The target is the petrobactin import ATP-binding protein FpuC from Bacillus anthracis.

Here is its sequence: MISVNKVFYAHSERFQMQNMNVHIKAGEVVSLIGPNGSGKSTLLRLMARLLKQSEGDIVLDGKSIHTMKSADVAKQLAMLPQMHDHQLDLTVKELIEFGRGPHKSWRGRLNKEDEEIVDWALSVTNLEGYEYRLLQSLSGGERQRAWIAMTLAQRTNVLLLDEPTTFLDIVHQLEVMELVKRLNEEFGMTIIMVLHDINQAAQYSDRLLVLKRGKLQYDGVPEEVLCHEMFQHIFGIEVDIFQGSEKPFFTPKRISKKGGAKCEQKNVLPLS

And here is the starting minibinder: MSIEEENKALYKRIRRLASILLMEIWFYIYYHGDDNDPKQVKINEQLLEIIEILLEIIEALRKLD

Computed backbone of the complex, before any changes:
């Protein structure tokens, strides 16, 4: 679905991405994790064509994204805008209708198909009955679902989410992550997220990509990526690792004092 | 309607127009982003700056309300 091939990017002398190689298959849920400044959001924005790499290529469904028209990219790939943290003076319906822009002509108005798609987006995100509410009148979780609904109205196969649960309380975070799960399982969407909560990423993702200083350090299933070596090497912490019923999780113990341990063992919750 | 009430109504209208314009600009960049045309790249950079200014206007006017 998306391939990042030998990609280089430099924003300043302090940040460089070198020789990035990532291949994401259709229907995968993938999370980017790593320390602040590791390049997670930069990689997501490169895939979204919001940044241009200095070398290498980014391929969307067999075509380089930089040889495609932007309108055609927007029909295949949708990104949650960064302004989703802001309370615009719009109704829920007005916001979602903006997602139909890539599918209409310059002078076109929303047609019957567009209205059906807006209704579908409201239904999938559990916002039926909220159409005429102002965004500022919503809870943080309801507002986040409204922004996701706008992104869904683009009707793309790929969804890019930059920190979709930041600033939400735990209940609203679960609502957003359950929506992501539903989008993948019910609609077969390919979903790529930047997440800071490693347990959340492990619980809801098929794969974890761990970045540090603009380089891909780990790429694998949560069961393999969550290891003592990864936490020591990437985050500088010692942890306890537990195998849940389906996915692993961890708890932090302390800041590491010296050199990393190998990824030799995982702590597993006792089986009852 | 008092002058203060008229000003608050004006601030709300400006915030709403700024919100609409911001979304139009965002999707214009999406539809007309051609990384191979240096003129379009420059236009898109200026439009992103305008988005930042519109967000500042919306926030500032909300504080006055």

Every structure and binding outcome that follows is a computed prediction, not a measurement.

If the binder takes on M23→W, in its first helix, its engagement with the target is predicted to be impaired. Methionine lies among the target's hydrophobic L88, L95, F98 and W147. Tryptophan reaches the target's M83 and L90 but loses L95, and the binder's S19, L22 and W26 give up contacts. The rigid ring probably fits less well than a flexible chain, so we keep methionine.

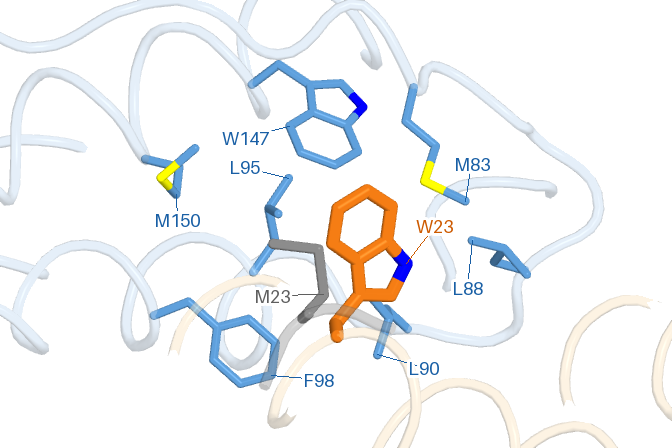
M23→W, with the old side chain gray, the new one orange and target residues blue, including L88, L95, F98 and W147. Here and below, any dashes link polar atoms that lie close in one sampled model; the discussion ignores those that don't recur across predictions.

If the binder is given G33→T, in its loop, it is expected to bind no differently. The backbone here keeps its hydrogen bond to the target's S70 and loses the one to R49, which suggests that bond is dispensable. Glycine stays.

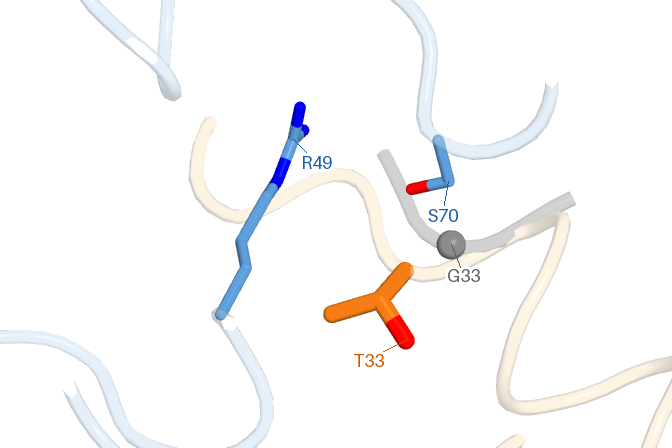
G33→T beside the target's R49 and S70.

The predicted outcome of R15→N, in the first helix, is no real change in binding. Asparagine still touches the target's D89 but cannot form arginine's salt bridge, and the binder's R62 loses its own bridge to D89. New contacts from the binder's R16 to that aspartate may compensate. We keep R15.

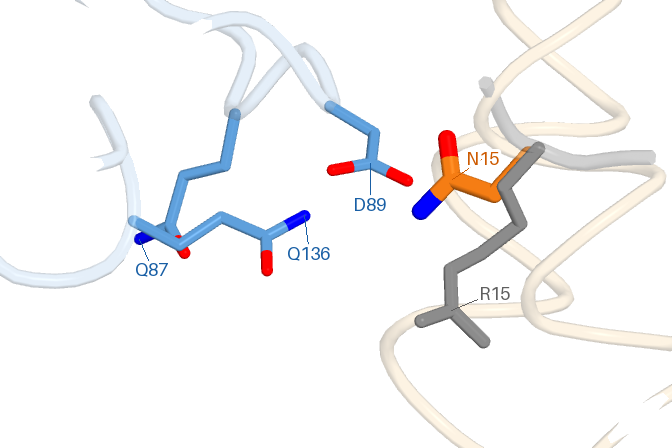
R15→N with the target's Q87, D89 and Q136.

If the same helix takes on S19→N, modelled engagement is severely impaired. Serine sits against the target's L88, D89 and L90 and hydrogen-bonds to the backbone of D89. This candidate cannot be placed reliably on the target, so we have no new contacts to inspect. Plausibly the space is too tight for asparagine, and serine remains.

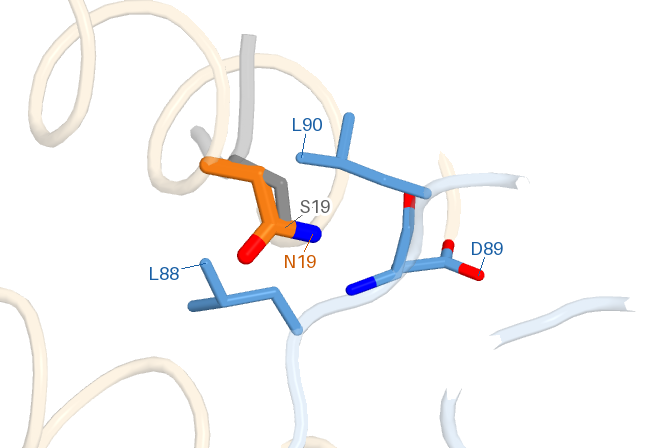
S19→N with the target's L88, D89 and L90.

Give the binder R16→K, a turn earlier, and it is predicted to bind much as before. Lysine makes the same salt bridge to the target's E94, so either positive side chain seems to serve. The starting sequence is still the best design so far.

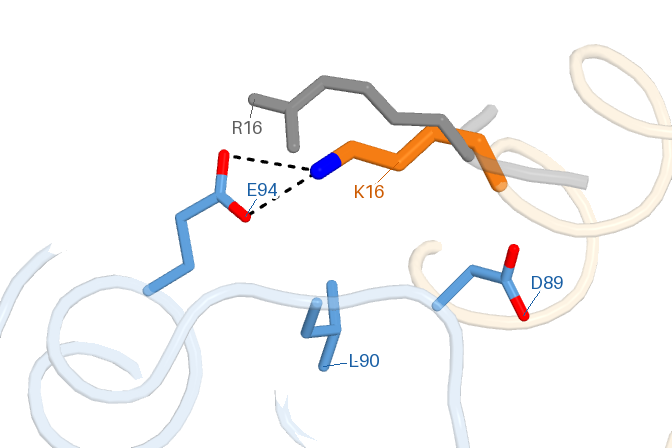
R16→K near the target's D89, L90 and E94.

The computed outcome of D35→V, in the loop, is a gain in binding. Aspartate has a salt bridge to the target's R49, a hydrogen bond to H66 and contact with K52, while valine keeps only the contact with K52. The contacts alone don't explain the gain, though partly burying a charge may cost more than those bonds repay. We carry V35 forward.

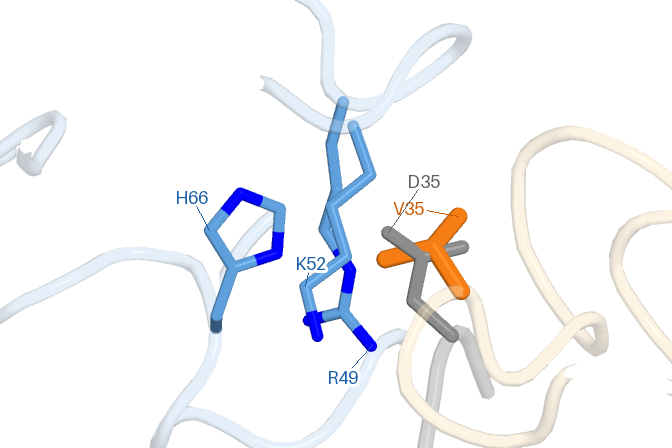
D35→V among the target's R49, K52 and H66.

If that design takes on L22→D, in the first helix, we expect engagement to suffer. Leucine rests against the target's M83 and L88. Aspartate retains only L88, and the binder's W26 and L55 also lose touch with M83. A charge seems to unsettle this hydrophobic cluster, so leucine stays.

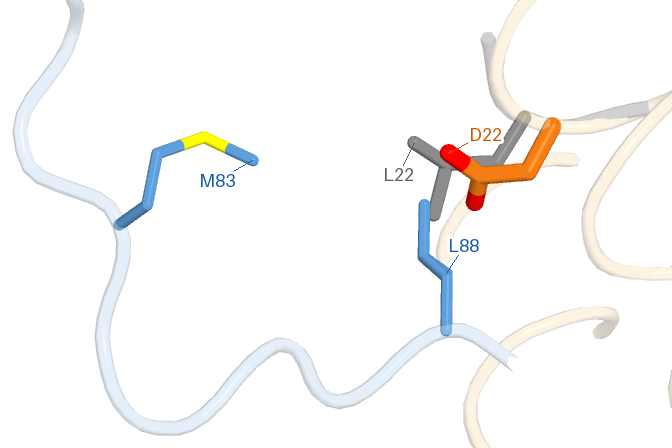
L22→D beside the target's M83 and L88.

If the binder is given L55→Y, in its second helix, it is predicted to bind better. Leucine touches the target's M83 and H86. Tyrosine lies against H86 and L88 and hydrogen-bonds to the backbone of Q87, while the binder's I51 picks up the target's M83. A ring with a polar tip appears to suit a target loop offering both side chains and exposed backbone. This candidate becomes the best design so far.

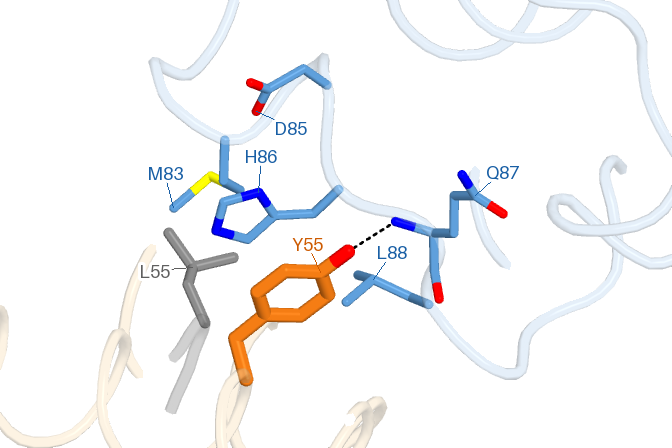
L55→Y with the target's M83, H86, Q87 and L88.

The modelled outcome of Y55→F is a loss of binding. This mutation removes just the hydroxyl. The ring still meets the target's H86 and L88 and takes over M83 from the binder's I51, but the hydrogen bond to the target's Q87 backbone is gone. That points to the hydroxyl as the source of tyrosine's advantage, and we keep Y55.

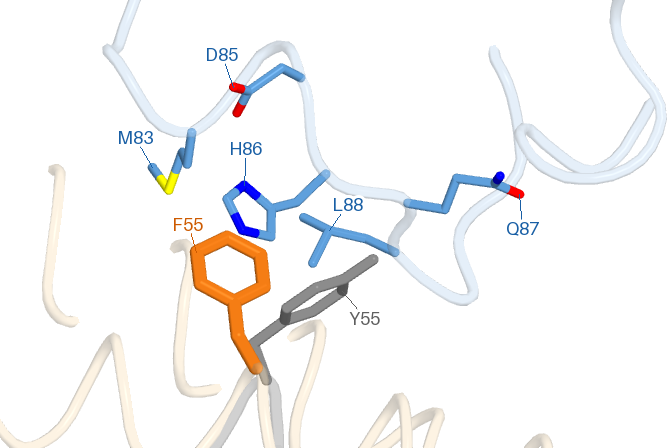
Y55→F with the target's M83, H86, Q87 and L88.

If the first helix takes on Y30→R, predicted engagement is enhanced. Tyrosine touches the target's L50 and A74 and bonds to the backbone of L77 and M79. Arginine keeps A74 and bonds to the backbone of A48 and L77, probably because its tip is well suited to donating hydrogen bonds to carbonyls. The binder's F27 and Y31 also gain contact with the target's Q154 and A71, respectively. R30 joins the best design so far.

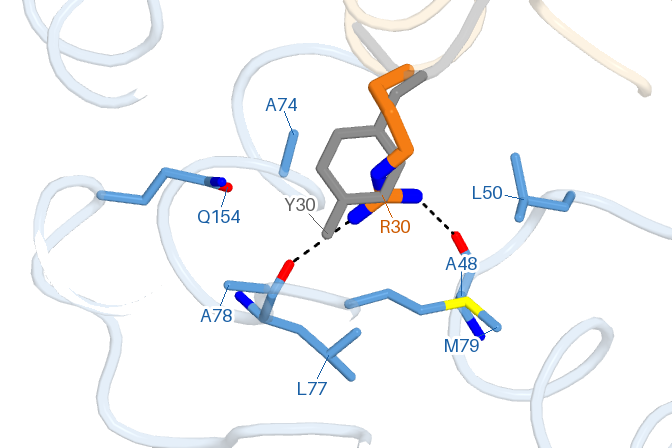
Y30→R among the target's A48, L50, A74, L77 and M79.

Given W26→Y, a turn away, the binder is expected to bind about equally well. Both rings cover the target's P81 and M83. Tyrosine adds a hydrogen bond to the M79 backbone, while the binder's Y31 loses its packing against the target's A71. The shared aromatic contact may be what matters, and tryptophan stays.

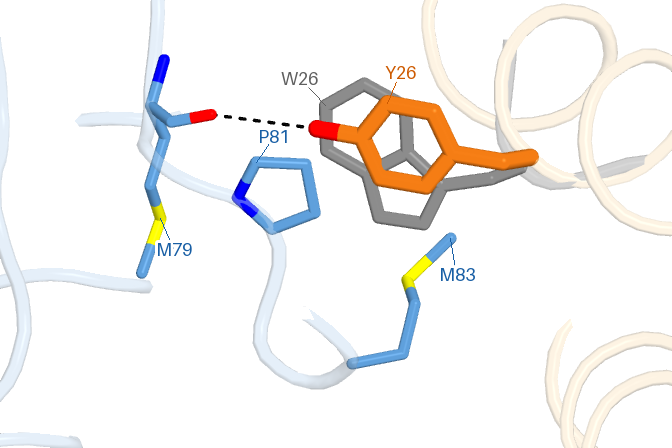
W26→Y beside the target's M79, P81 and M83.

The computed outcome of I20→H, also in the first helix, is essentially unchanged binding. Isoleucine only grazes the target's L90 and F98. Histidine meets them more fully, and the binder's R16 gains contact with the target's D89. The position may be too peripheral for this to count, and we keep isoleucine.

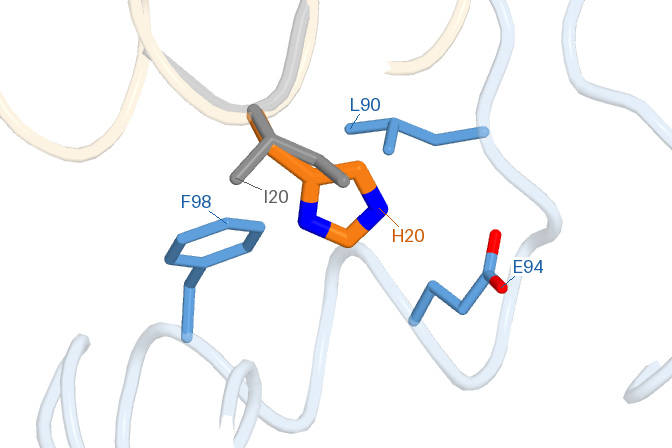
I20→H near the target's L90, E94 and F98.

If the binder takes on M23→G, its engagement is predicted to fall sharply. Of methionine's contacts with the target's L88, L95, F98 and W147, only a faint brush with F98 survives. Glycine presumably leaves a hydrophobic hollow empty and may also loosen the helix. Together with the tryptophan candidate, this suggests a site that needs filling with the proper shape. Methionine stays.

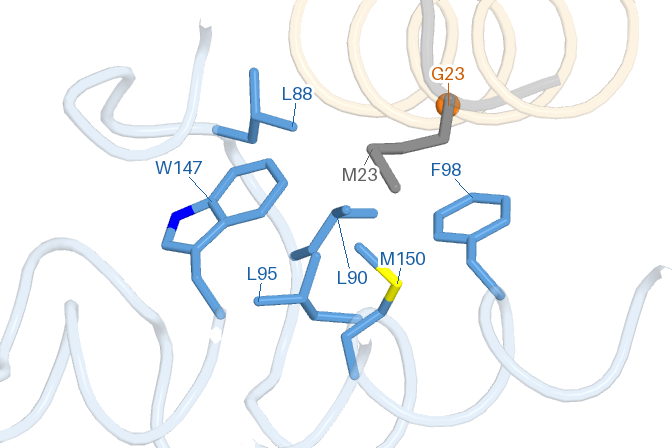
M23→G among the target's L88, L95, F98 and W147.

If the binder is given L22→F, we expect it to bind no differently. Phenylalanine keeps the target's L88 and trades M83 for P81 and H86, while neighbouring binder residues both gain and lose contacts. The position seems to tolerate a larger hydrophobic group better than it does aspartate. With nothing gained overall, we keep leucine.

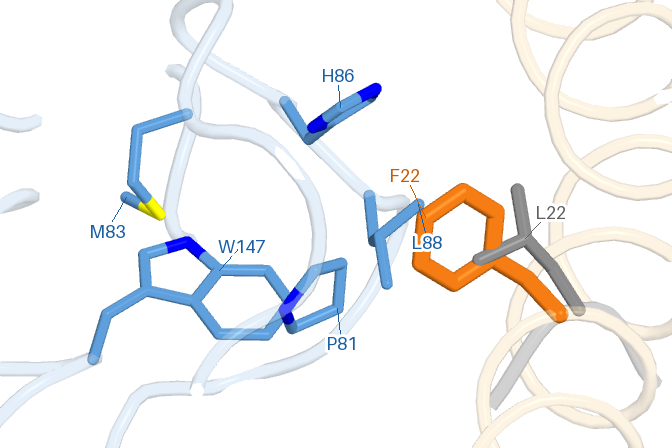
L22→F with the target's P81, M83, H86 and L88.

The predicted outcome of R30→L is a loss of binding. Leucine touches the target's L50 but gives up A74 and the hydrogen bonds to the backbone of A48 and L77. This supports the idea that the site favors a long hydrogen-bond donor, so arginine remains.

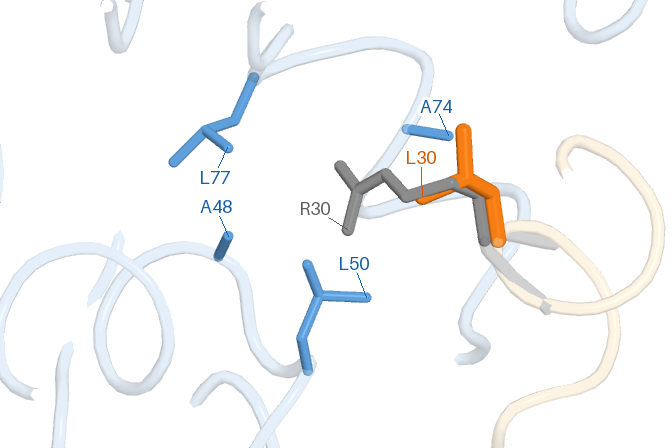
R30→L among the target's A48, L50, A74 and L77.

If the loop takes on V35→Y, modelled engagement is impaired. In the best design so far, valine nestles against the target's R49, L50 and K52. Tyrosine spreads across R49, L51, K52 and H66, with hydrogen bonds to K52 and Q53. However, the binder's D34 loses its salt bridge to the target's R49, and the binder's N36 loses hydrogen bonds to the target's K52 and H66. The large ring apparently makes its contacts at its neighbours' expense, so we keep valine.

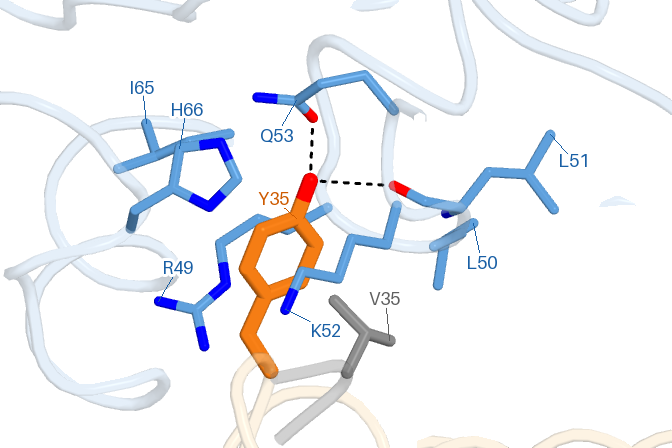
V35→Y with the target's R49, L50, L51, K52, Q53 and H66.

The best design overall carries D35→V, L55→Y and Y30→R. It is predicted to bind far better than the start, and its interface is modelled with confidence.

Here is its sequence: MSIEEENKALYKRIRRLASILLMEIWFYIRYHGDVNDPKQVKINEQLLEIIEILYEIIEALRKLD

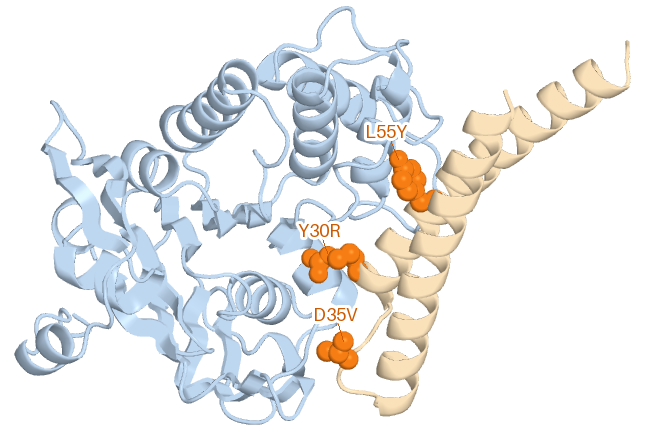
The whole final complex, with the target pale blue, the binder pale orange and the side chains that differ from the start as orange spheres.

So what does FpuC want from a binder? The predictions favor a first helix with a small serine at 19, bonded to the target's backbone, and a flexible methionine at 23, filling the hollow by the target's F98 and W147. Beside these, they favor a hydrophobic residue at 22 and accept either tryptophan or tyrosine at 26. They also reward side chains that reach the target's backbone, namely arginine at 30 and tyrosine at 55, along with a compact valine at 35 that leaves its loop neighbours their polar bonds. Binder positions 15, 16, 20 and 33 are indifferent to the mutations tried.

Above all, the predictions argue against enlarging 19 to asparagine or stripping the side chain from 23. They also disfavor bulky rings at 23 and 35, a negative charge at 22 or 35, and purely hydrophobic replacements for the hydrogen-bond donors at 30 and 55.